Student: The target is an ArsC family reductase from Gammaproteobacteria, and the binder is a nanobody.

Target sequence: MILYGIKNCDTVKKARKWLEQNEHAFEFHDFRQDGLTEQQVENWAKLIGWETLFNKRSTSYRALADDVKASLNEASAIKLMTEQPTLIKRPVLERDNQIINGFKADSYQAWLNQ

Starting nanobody: QVQLQESGGGLVQPGGSLRLSCAASGRISSDSRMSWFRQAPGKEREFVAVAFSSGGDTFYADSVQGRFTVSRDDAKNTVYLQMNSLKPEDTAVYYCAIAEREEGFYLYRYWGQGTQVTVSS

The predicted pose of the binder on its target:
């Protein structure tokens, strides 16, 4: 099981703490230190939808040019998220070709016990 | 509320083919995902393939990519798994499952009873 994110992000820290306290084994993958491929982002976008994966509440999103925002689609979103991982709603928890996006304790409990 | 029934399992030689079917009874939303999982003896259950919609995108585990094809027929509430070039390591009980959309993930709420696939010479 792999938890992806940026190590100093508050939601990522909460997810790591919750997983440790509930005795779930995982590896942490930091986007900035350990990298991120376009193929991986594409696979995630297929699994949960690019609009769910895309963080429209980030400062990185607000900094995008208006024409980029207006023409946003799956292909351009995948490229943007690959280049700027802060555009990915964090964390991403991956297990057995399935993902959960963002952190809520109740959601993690349901998803991990399925 | 939703019941799943798999069929099409059996014994086959390596290199052979099988086609699994799974019919769902009850109402299934068009954005639900129909998937196949498998469990070999003494192993954890593992994902095989998912059909996102009828005639739409699919996703496969690396171990079956290029050999297995998943499809669904929403008019019949049925998902299929065409298994080609079968290997002994494909021996498992195959389960059909349906996932419903939650906020930020899919949750598999309905599972079939499973159908045995045995690949042996």
């Amino acid at each position: 099981m792999i938890l992806y994110g940026i190590k100093n992000c508050d939601t990522v820290k909460k997810a790591r703490k919750w997983l440790e306290q509930n005795e779930h084994a995982f590896e942490f993958h930091d986007f900035r230190q350990d990298g991120l491929t376009e193929q991986q982002v594409e696979n995630w976008a297929k699994l949960i939808g690019w609009e769910t994966l895309f963080n429209k509440r980030s400062t990185s999103y607000r900094a995008l040019a208006d024409d980029v925002k207006a023409s946003l689609n799956e292909a351009s979103a995948i490229k943007l998220m690959t280049e700027q991982p802060t555009l990915i709603k964090r964390p991403v928890l991956e297990r057995d070709n399935q993902i959960i996006n963002g952190f809520k304790a109740d959601s993690y409990q349901a998803w991990l016990n399925q | 509320q939703v019941q799943l029934q798999e069929s099409g399992g059996g014994l086959v030689q390596p290199g052979g083919s099988l086609r699994l079917s799974c019919a769902a009874s009850g109402r299934i939303s068009s954005d639900s995902r129909m998937s196949w999982f498998r469990q070999a003896p003494g192993k954890e259950r593992e994902f095989v393939a998912v059909a996102f919609s009828s005639g739409g995108d699919t996703f496969y585990a690396d171990s079956v990519q290029g050999r297995f094809t998943v499809s669904r027929d929403d008019a019949k509430n049925t998902v299929y798994l065409q298994m080609n070039s079968l290997k002994p390591e494909d021996t498992a009980v195959y389960y059909c499952a349906i996932a419903e959309r939650e906020e930020g993930f899919y949750l598999y709420r309905y599972w079939g009873q499973g159908t045995q696939v045995t690949v042996s010479s």

How does this design sit?

Tutor: The structures are predictions, and each effect on binding is a computed judgment of the modelled interface, not a measurement. Numbering runs sequentially along each chain.

The nanobody covers a patch of helices, a strand and loops. Its CDR1 Arg33, CDR2 Phe52 and Phe59, and framework Phe47 share the target's Asn43, Lys46, Leu47, Asp96 and Asn97. CDR3 does the rest: Arg101 hydrogen-bonds to the target's Ile48 and Thr52, Glu103 pairs with its Lys104, and Gly104 bonds to its Asn101, backbone to backbone. The binder's Phe105 lies against target Ile100, Ser107 and Trp111, while Tyr106 through Tyr108 reach target Ile48, Gln98 and Gln114.

Student: With that as the incumbent, what does R101L+Y108F do?

Tutor: It is predicted to impair binding severely, and the mutant cannot be placed reliably. Leucine cannot reproduce Arg101's hydrogen bonds to the target's Ile48 backbone and Thr52. Phenylalanine keeps the ring that meets target Gln98 but lacks the hydroxyl. Either change could matter.

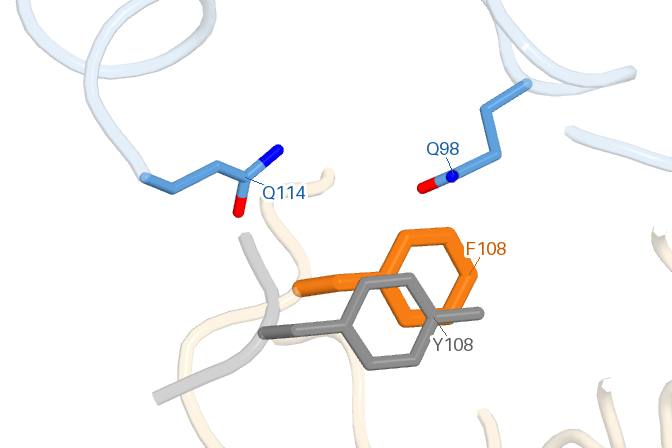
Y108F near Gln98 and Gln114, with the old side chain gray, the new one orange and target residues blue. Throughout, dashed lines are the polar contacts of just the one model drawn; the description keeps to bonds found in a majority of the models.

Student: What about R33Y+Y106H?

Tutor: Computed binding goes down sharply, with no dependable pose. Arg33 hydrogen-bonds to the backbone of target Lys46 and Leu47, and Tyr106 rests against target Ile48. A rigid ring may fit poorly at 33, or the smaller, more polar histidine may cover Ile48 less well.

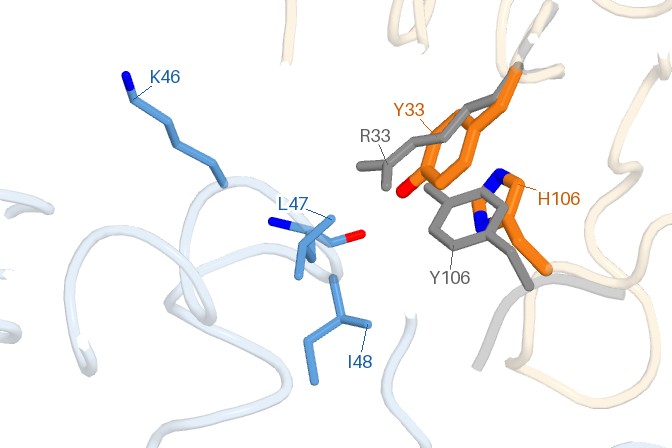
R33Y+Y106H laid onto the incumbent's pose, beside target Lys46, Leu47 and Ile48.

Student: And R101T alone?

Tutor: This single change is predicted to impair binding greatly, leaving the placement uncertain. Threonine is polar but probably too short to reach the target's Ile48 backbone and Thr52. Arginine's long reach and hydrogen-bond donors would explain why both mutants at this position fare badly.

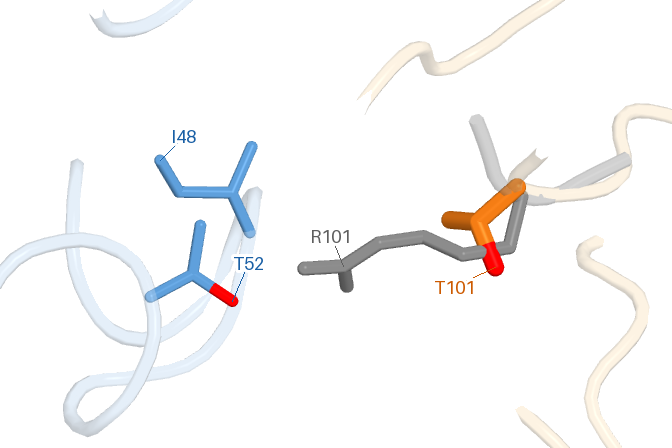
R101T laid onto the incumbent's pose, near target Ile48 and Thr52.

Student: What happens with G104N?

Tutor: Computed binding goes up, so this becomes the incumbent. Gly104 bonds through its backbone to Asn101 in the target's strand, and Asn104 still hydrogen-bonds to that residue's backbone. The contacts barely explain the gain. Asparagine may adopt a glycine-like turn while adding a small polar group suited to an exposed backbone.

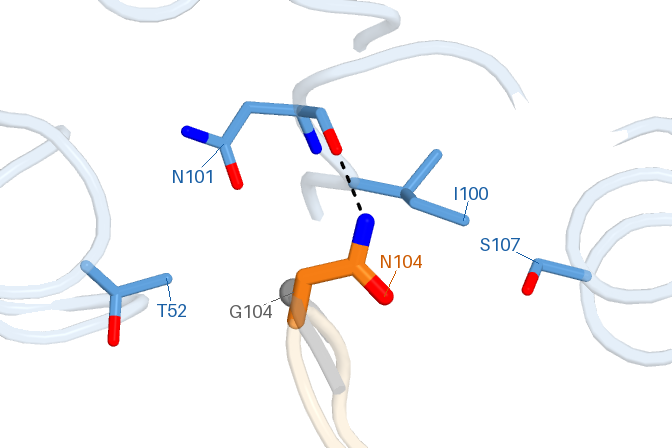
G104N among target Thr52, Ile100, Asn101 and Ser107.

Student: From there, N104R+L107R?

Tutor: Computed binding goes down a long way, and no trustworthy pose emerges. The binder's Asn104 bonds to target Asn101, and its Leu107 leans on target Gln114. Both become long and positive, which might crowd the site or repel the target's nearby Lys104.

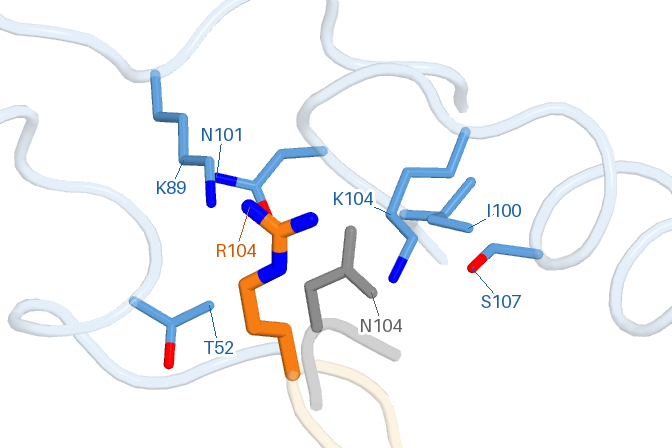
N104R laid onto the incumbent's pose, with target residues including Lys89, Asn101 and Lys104.

Student: How does R33M+L107K fare?

Tutor: It is predicted to impair binding heavily, and its position on the target is unresolved. Methionine cannot make Arg33's side-chain hydrogen bonds, while lysine puts a charge where Leu107 meets target Gln114. Charge at 107 is a shared suspect with the previous mutant, but neither isolates it.

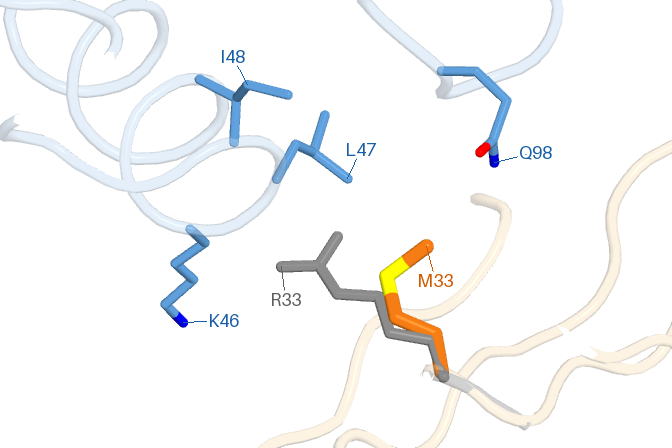
R33M laid onto the incumbent's pose, near target Lys46, Leu47, Ile48 and Gln98.

Student: What about N104F+F105T?

Tutor: Computed binding goes down steeply, without a credible pose. A bulky ring replaces the asparagine bonded to target Asn101, while the ring against target Ile100, Ser107 and Trp111 shrinks to threonine. That plausibly mismatches both spots, putting a greasy group by polar backbone and leaving a largely hydrophobic patch uncovered.

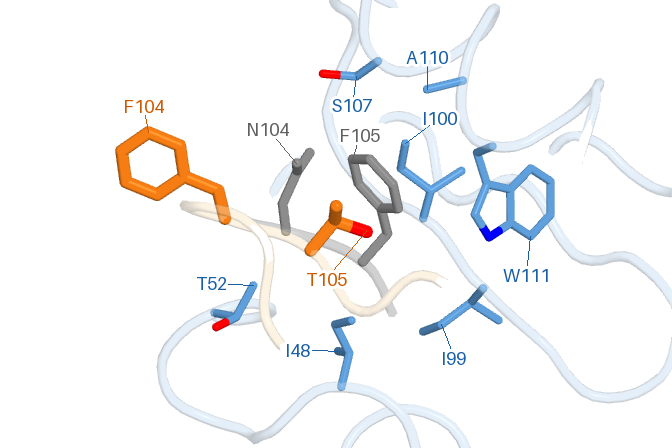
N104F+F105T laid onto the incumbent's pose, with target residues including Thr52, Ile100, Ser107 and Trp111.

Student: And N104S+F105Y, at the same positions?

Tutor: The pair is predicted to impair binding greatly. Tyr105 keeps phenylalanine's contacts with target Ile100, Ser107 and Trp111, but Ser104 loses the hydrogen bond to target Asn101 and only grazes the surface. The binder's Arg101 and Tyr106 also stop packing against target Ile48. Serine is the likelier cause, perhaps by letting the loop shift.

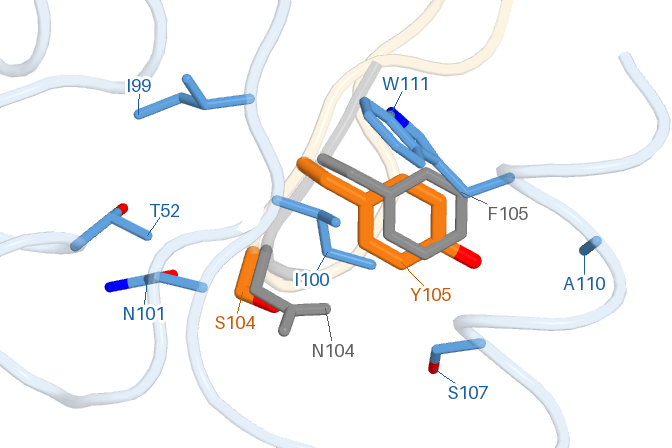
N104S+F105Y, with target residues including Ile100, Asn101, Ser107 and Trp111.

Student: What does D57E+Y106R do?

Tutor: Computed binding goes down drastically, and the pose is unreliable. Asp57 in CDR2 only brushes target Lys46, and glutamate keeps its charge. Arginine instead of Tyr106 looks more disruptive, bringing charge to the target's hydrophobic Ile48, though that is an inference.

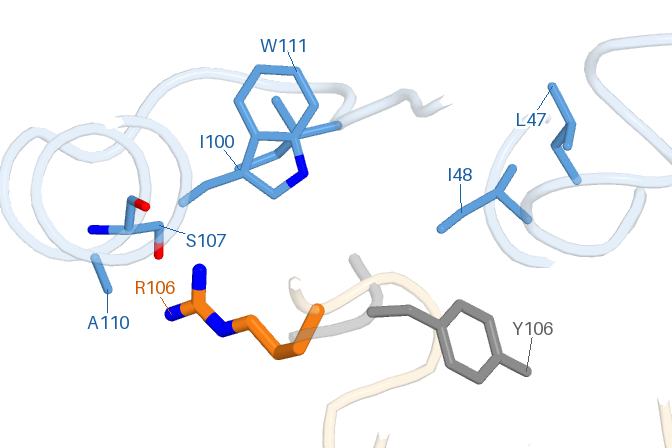
Y106R laid onto the incumbent's pose, with target residues including Leu47, Ile48 and Trp111.

Student: How about E103H+Y108L?

Tutor: A large drop: it is predicted to impair binding. His103 gives up the salt bridge to target Lys104 and just skims target Thr52. Leu108 retains the backbone hydrogen bond to target Gln114 but rests against that residue instead of Gln98. Farther away, the binder's Phe47 loses its backbone bond to target Asp96, and Phe59 leaves target Asn43 and Asn97, suggesting the whole nanobody shifts.

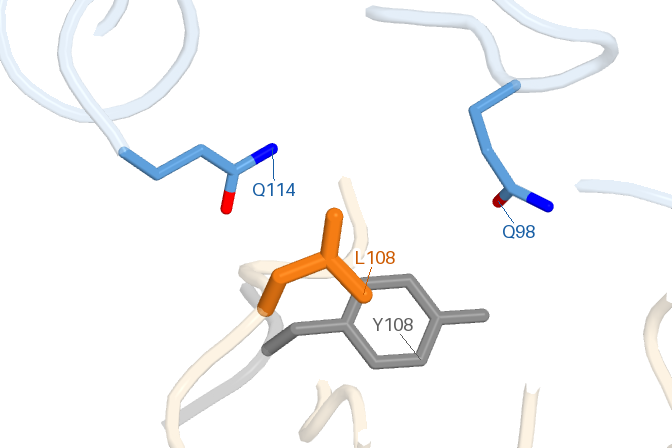
Y108L beside target Gln98 and Gln114.

Student: And R33E+Y108F?

Tutor: Computed binding goes down sharply, with no settled placement. Glutamate reverses Arg33's charge near the backbone carbonyls around target Leu47, which may repel it. Phe108 could in principle keep tyrosine's contacts with target Gln98 and Gln114, but it has no solo test to clear it.

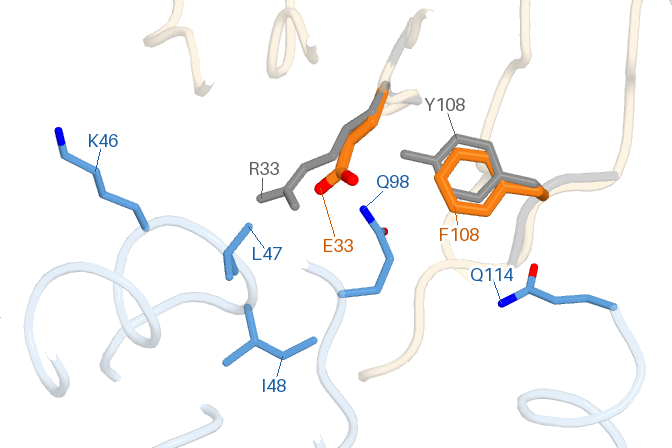
R33E+Y108F laid onto the incumbent's pose, near target Lys46, Leu47, Ile48, Gln98 and Gln114.

Student: What about N104L+Y108F?

Tutor: This mutant is predicted to impair binding severely and cannot be docked with confidence. Leucine is about asparagine's size but has no amide to offer the backbone of target Asn101. That suggests polarity matters at 104, although Y108F recurs in poor mutants and could itself be responsible.

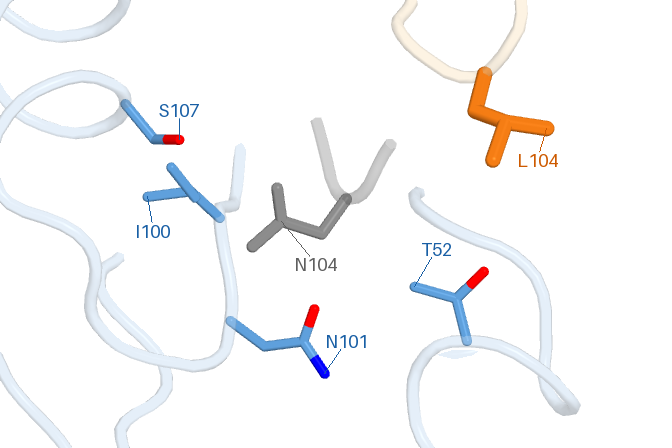
N104L laid onto the incumbent's pose, among target Thr52, Ile100, Asn101 and Ser107.

Student: What happens with A99G+F105Y?

Tutor: It is predicted to improve binding and becomes the incumbent. The binder's position 99, at the base of CDR3, has no stable target contact before or after. Tyr105 meets the same target Ile100, Ser107 and Trp111 as phenylalanine, and Tyr106 gains a backbone hydrogen bond to target Gln114. Glycine may let the loop settle, or the hydroxyl may suit the patch's polar rim; neither earns sole credit. Tyrosine is acceptable here, which strengthens the case against the earlier Ser104.

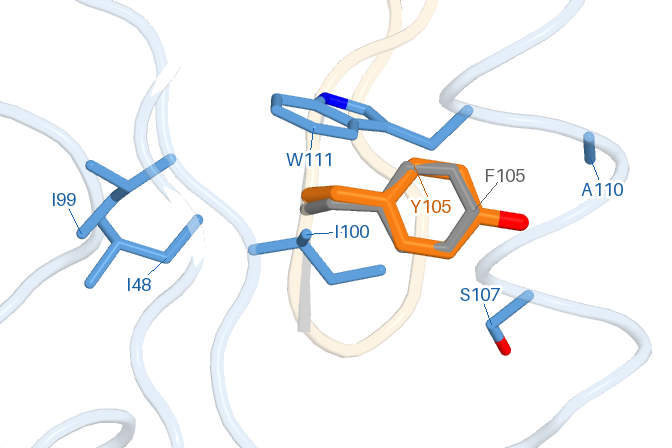
F105Y, with target residues including Ile48, Ile100, Ser107 and Trp111.

Student: Building on that, Y105E+L107Q?

Tutor: Computed binding goes down greatly, and no convincing pose remains. Glutamate replaces a ring with a charge beside target Ile100 and Trp111, where shedding water would probably be costly. Glutamine also makes the leucine position facing target Gln114 polar, so the blame may be shared.

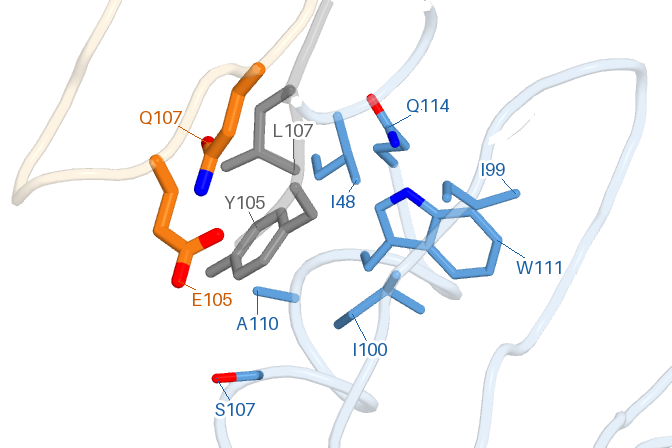
Y105E+L107Q laid onto the incumbent's pose, with target residues including Ile100, Trp111 and Gln114.

Student: What does D57Y+Y108S do?

Tutor: It is predicted to impair binding heavily, leaving the pose in doubt. In this incumbent, Asp57 forms a salt bridge with target Lys46, which tyrosine cannot make. Serine removes the ring lying against target Gln98. Added bulk at 57 or lost bulk at 108 could explain the result.

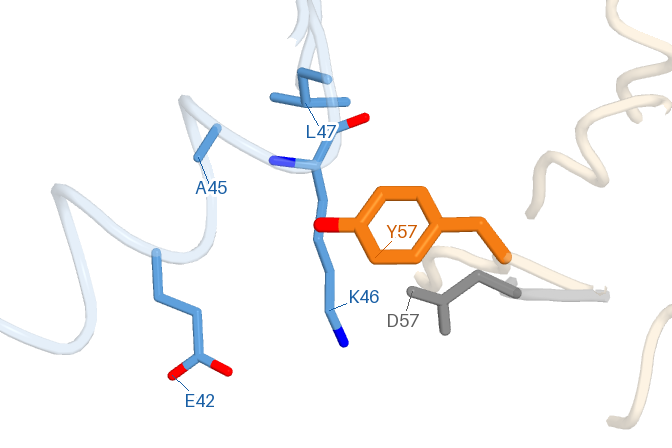
D57Y laid onto the incumbent's pose, near target Glu42, Ala45, Lys46 and Leu47.

Student: And R33V+D57S?

Tutor: Computed binding goes up, making this the incumbent. Arg33's hydrogen bond to the target's Leu47 backbone and Asp57's salt bridge to its Lys46 both disappear, and neither replacement keeps a lasting target contact. The binder's Phe52 now reaches target Leu47, while Tyr108 leaves target Gln98. Smaller side chains may let the aromatic surface settle against the helix, though their contributions cannot be separated. Those polar bonds are dispensable together, so their loss alone is a weak explanation for earlier drops.

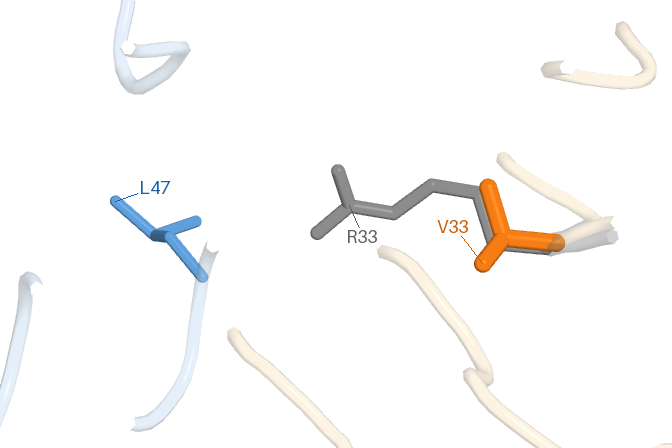
R33V beside target Leu47.

Student: What about E103G+Y106N?

Tutor: Computed binding goes down steeply, with no reliable placement. Glycine removes the salt bridge to target Lys104 and may loosen CDR3. Asparagine could keep Tyr106's backbone bond to target Gln114, but offers little hydrophobic cover for target Ile48. Either loss could be decisive.

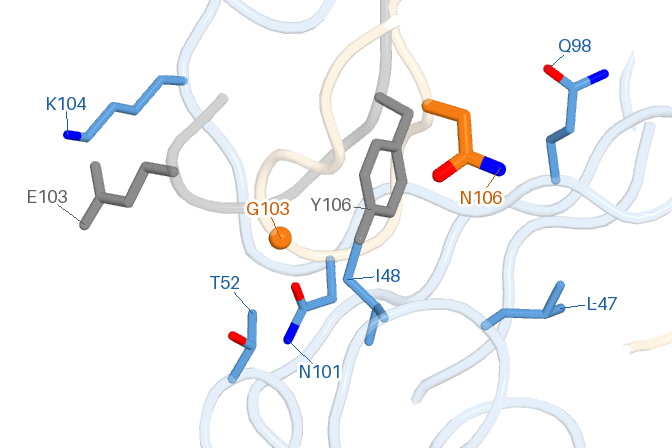
E103G+Y106N laid onto the incumbent's pose, with target residues including Ile48, Asn101 and Lys104.

Student: Which design is best overall?

Tutor: The one carrying R33V+D57S+A99G+G104N+F105Y. It is predicted to improve binding greatly over the start, and its interface is modelled confidently.

Final sequence: QVQLQESGGGLVQPGGSLRLSCAASGRISSDSVMSWFRQAPGKEREFVAVAFSSGGSTFYADSVQGRFTVSRDDAKNTVYLQMNSLKPEDTAVYYCAIGEREENYYLYRYWGQGTQVTVSS

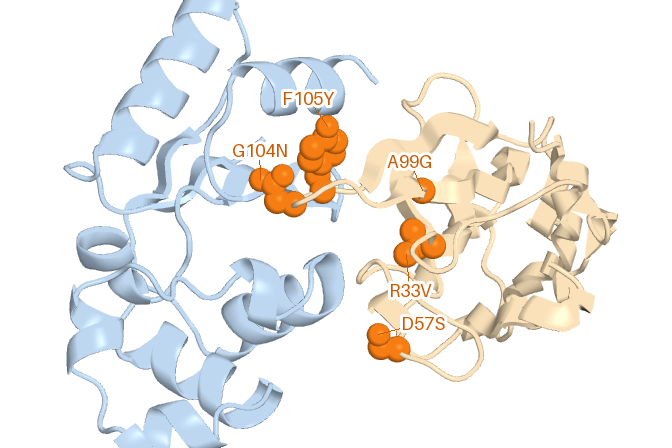
The whole final complex, with the target pale blue, the binder pale orange and side chains that differ from the start as orange spheres.

Student: So what does this target want from a binder?

Tutor: The predictions favor a CDR3 that combines well-placed polar groups with aromatic cover. The binder's Arg101, reaching target Ile48 and Thr52, and Asn104, at the backbone of target Asn101, have the clearest support, since each position has a single-change comparison.

Paired changes suggest keeping an acid at binder position 103 for target Lys104, an aromatic at 105 for target Ile100, Ser107 and Trp111, and tyrosine at 106 for target Ile48. Leu107 and Tyr108 meet target Gln114, and no mutant replacing either improves computed binding.

Outside CDR3, the binder's Phe37 meets target Gln98, Phe47 covers target Asp96 and Asn97, and Phe52 and Phe59 lie against target Lys46 and Leu47. These rings are unchanged throughout, so their importance is inferred from contacts. Nearby, the predictions favor small, uncharged residues at 33 and 57 together, and they favor Gly99 paired with Tyr105.

They argue against shortening Arg101 and, less directly, against bulky residues or serine at 104, charges at 105 through 107, and losing the rings at 105, 106 or 108.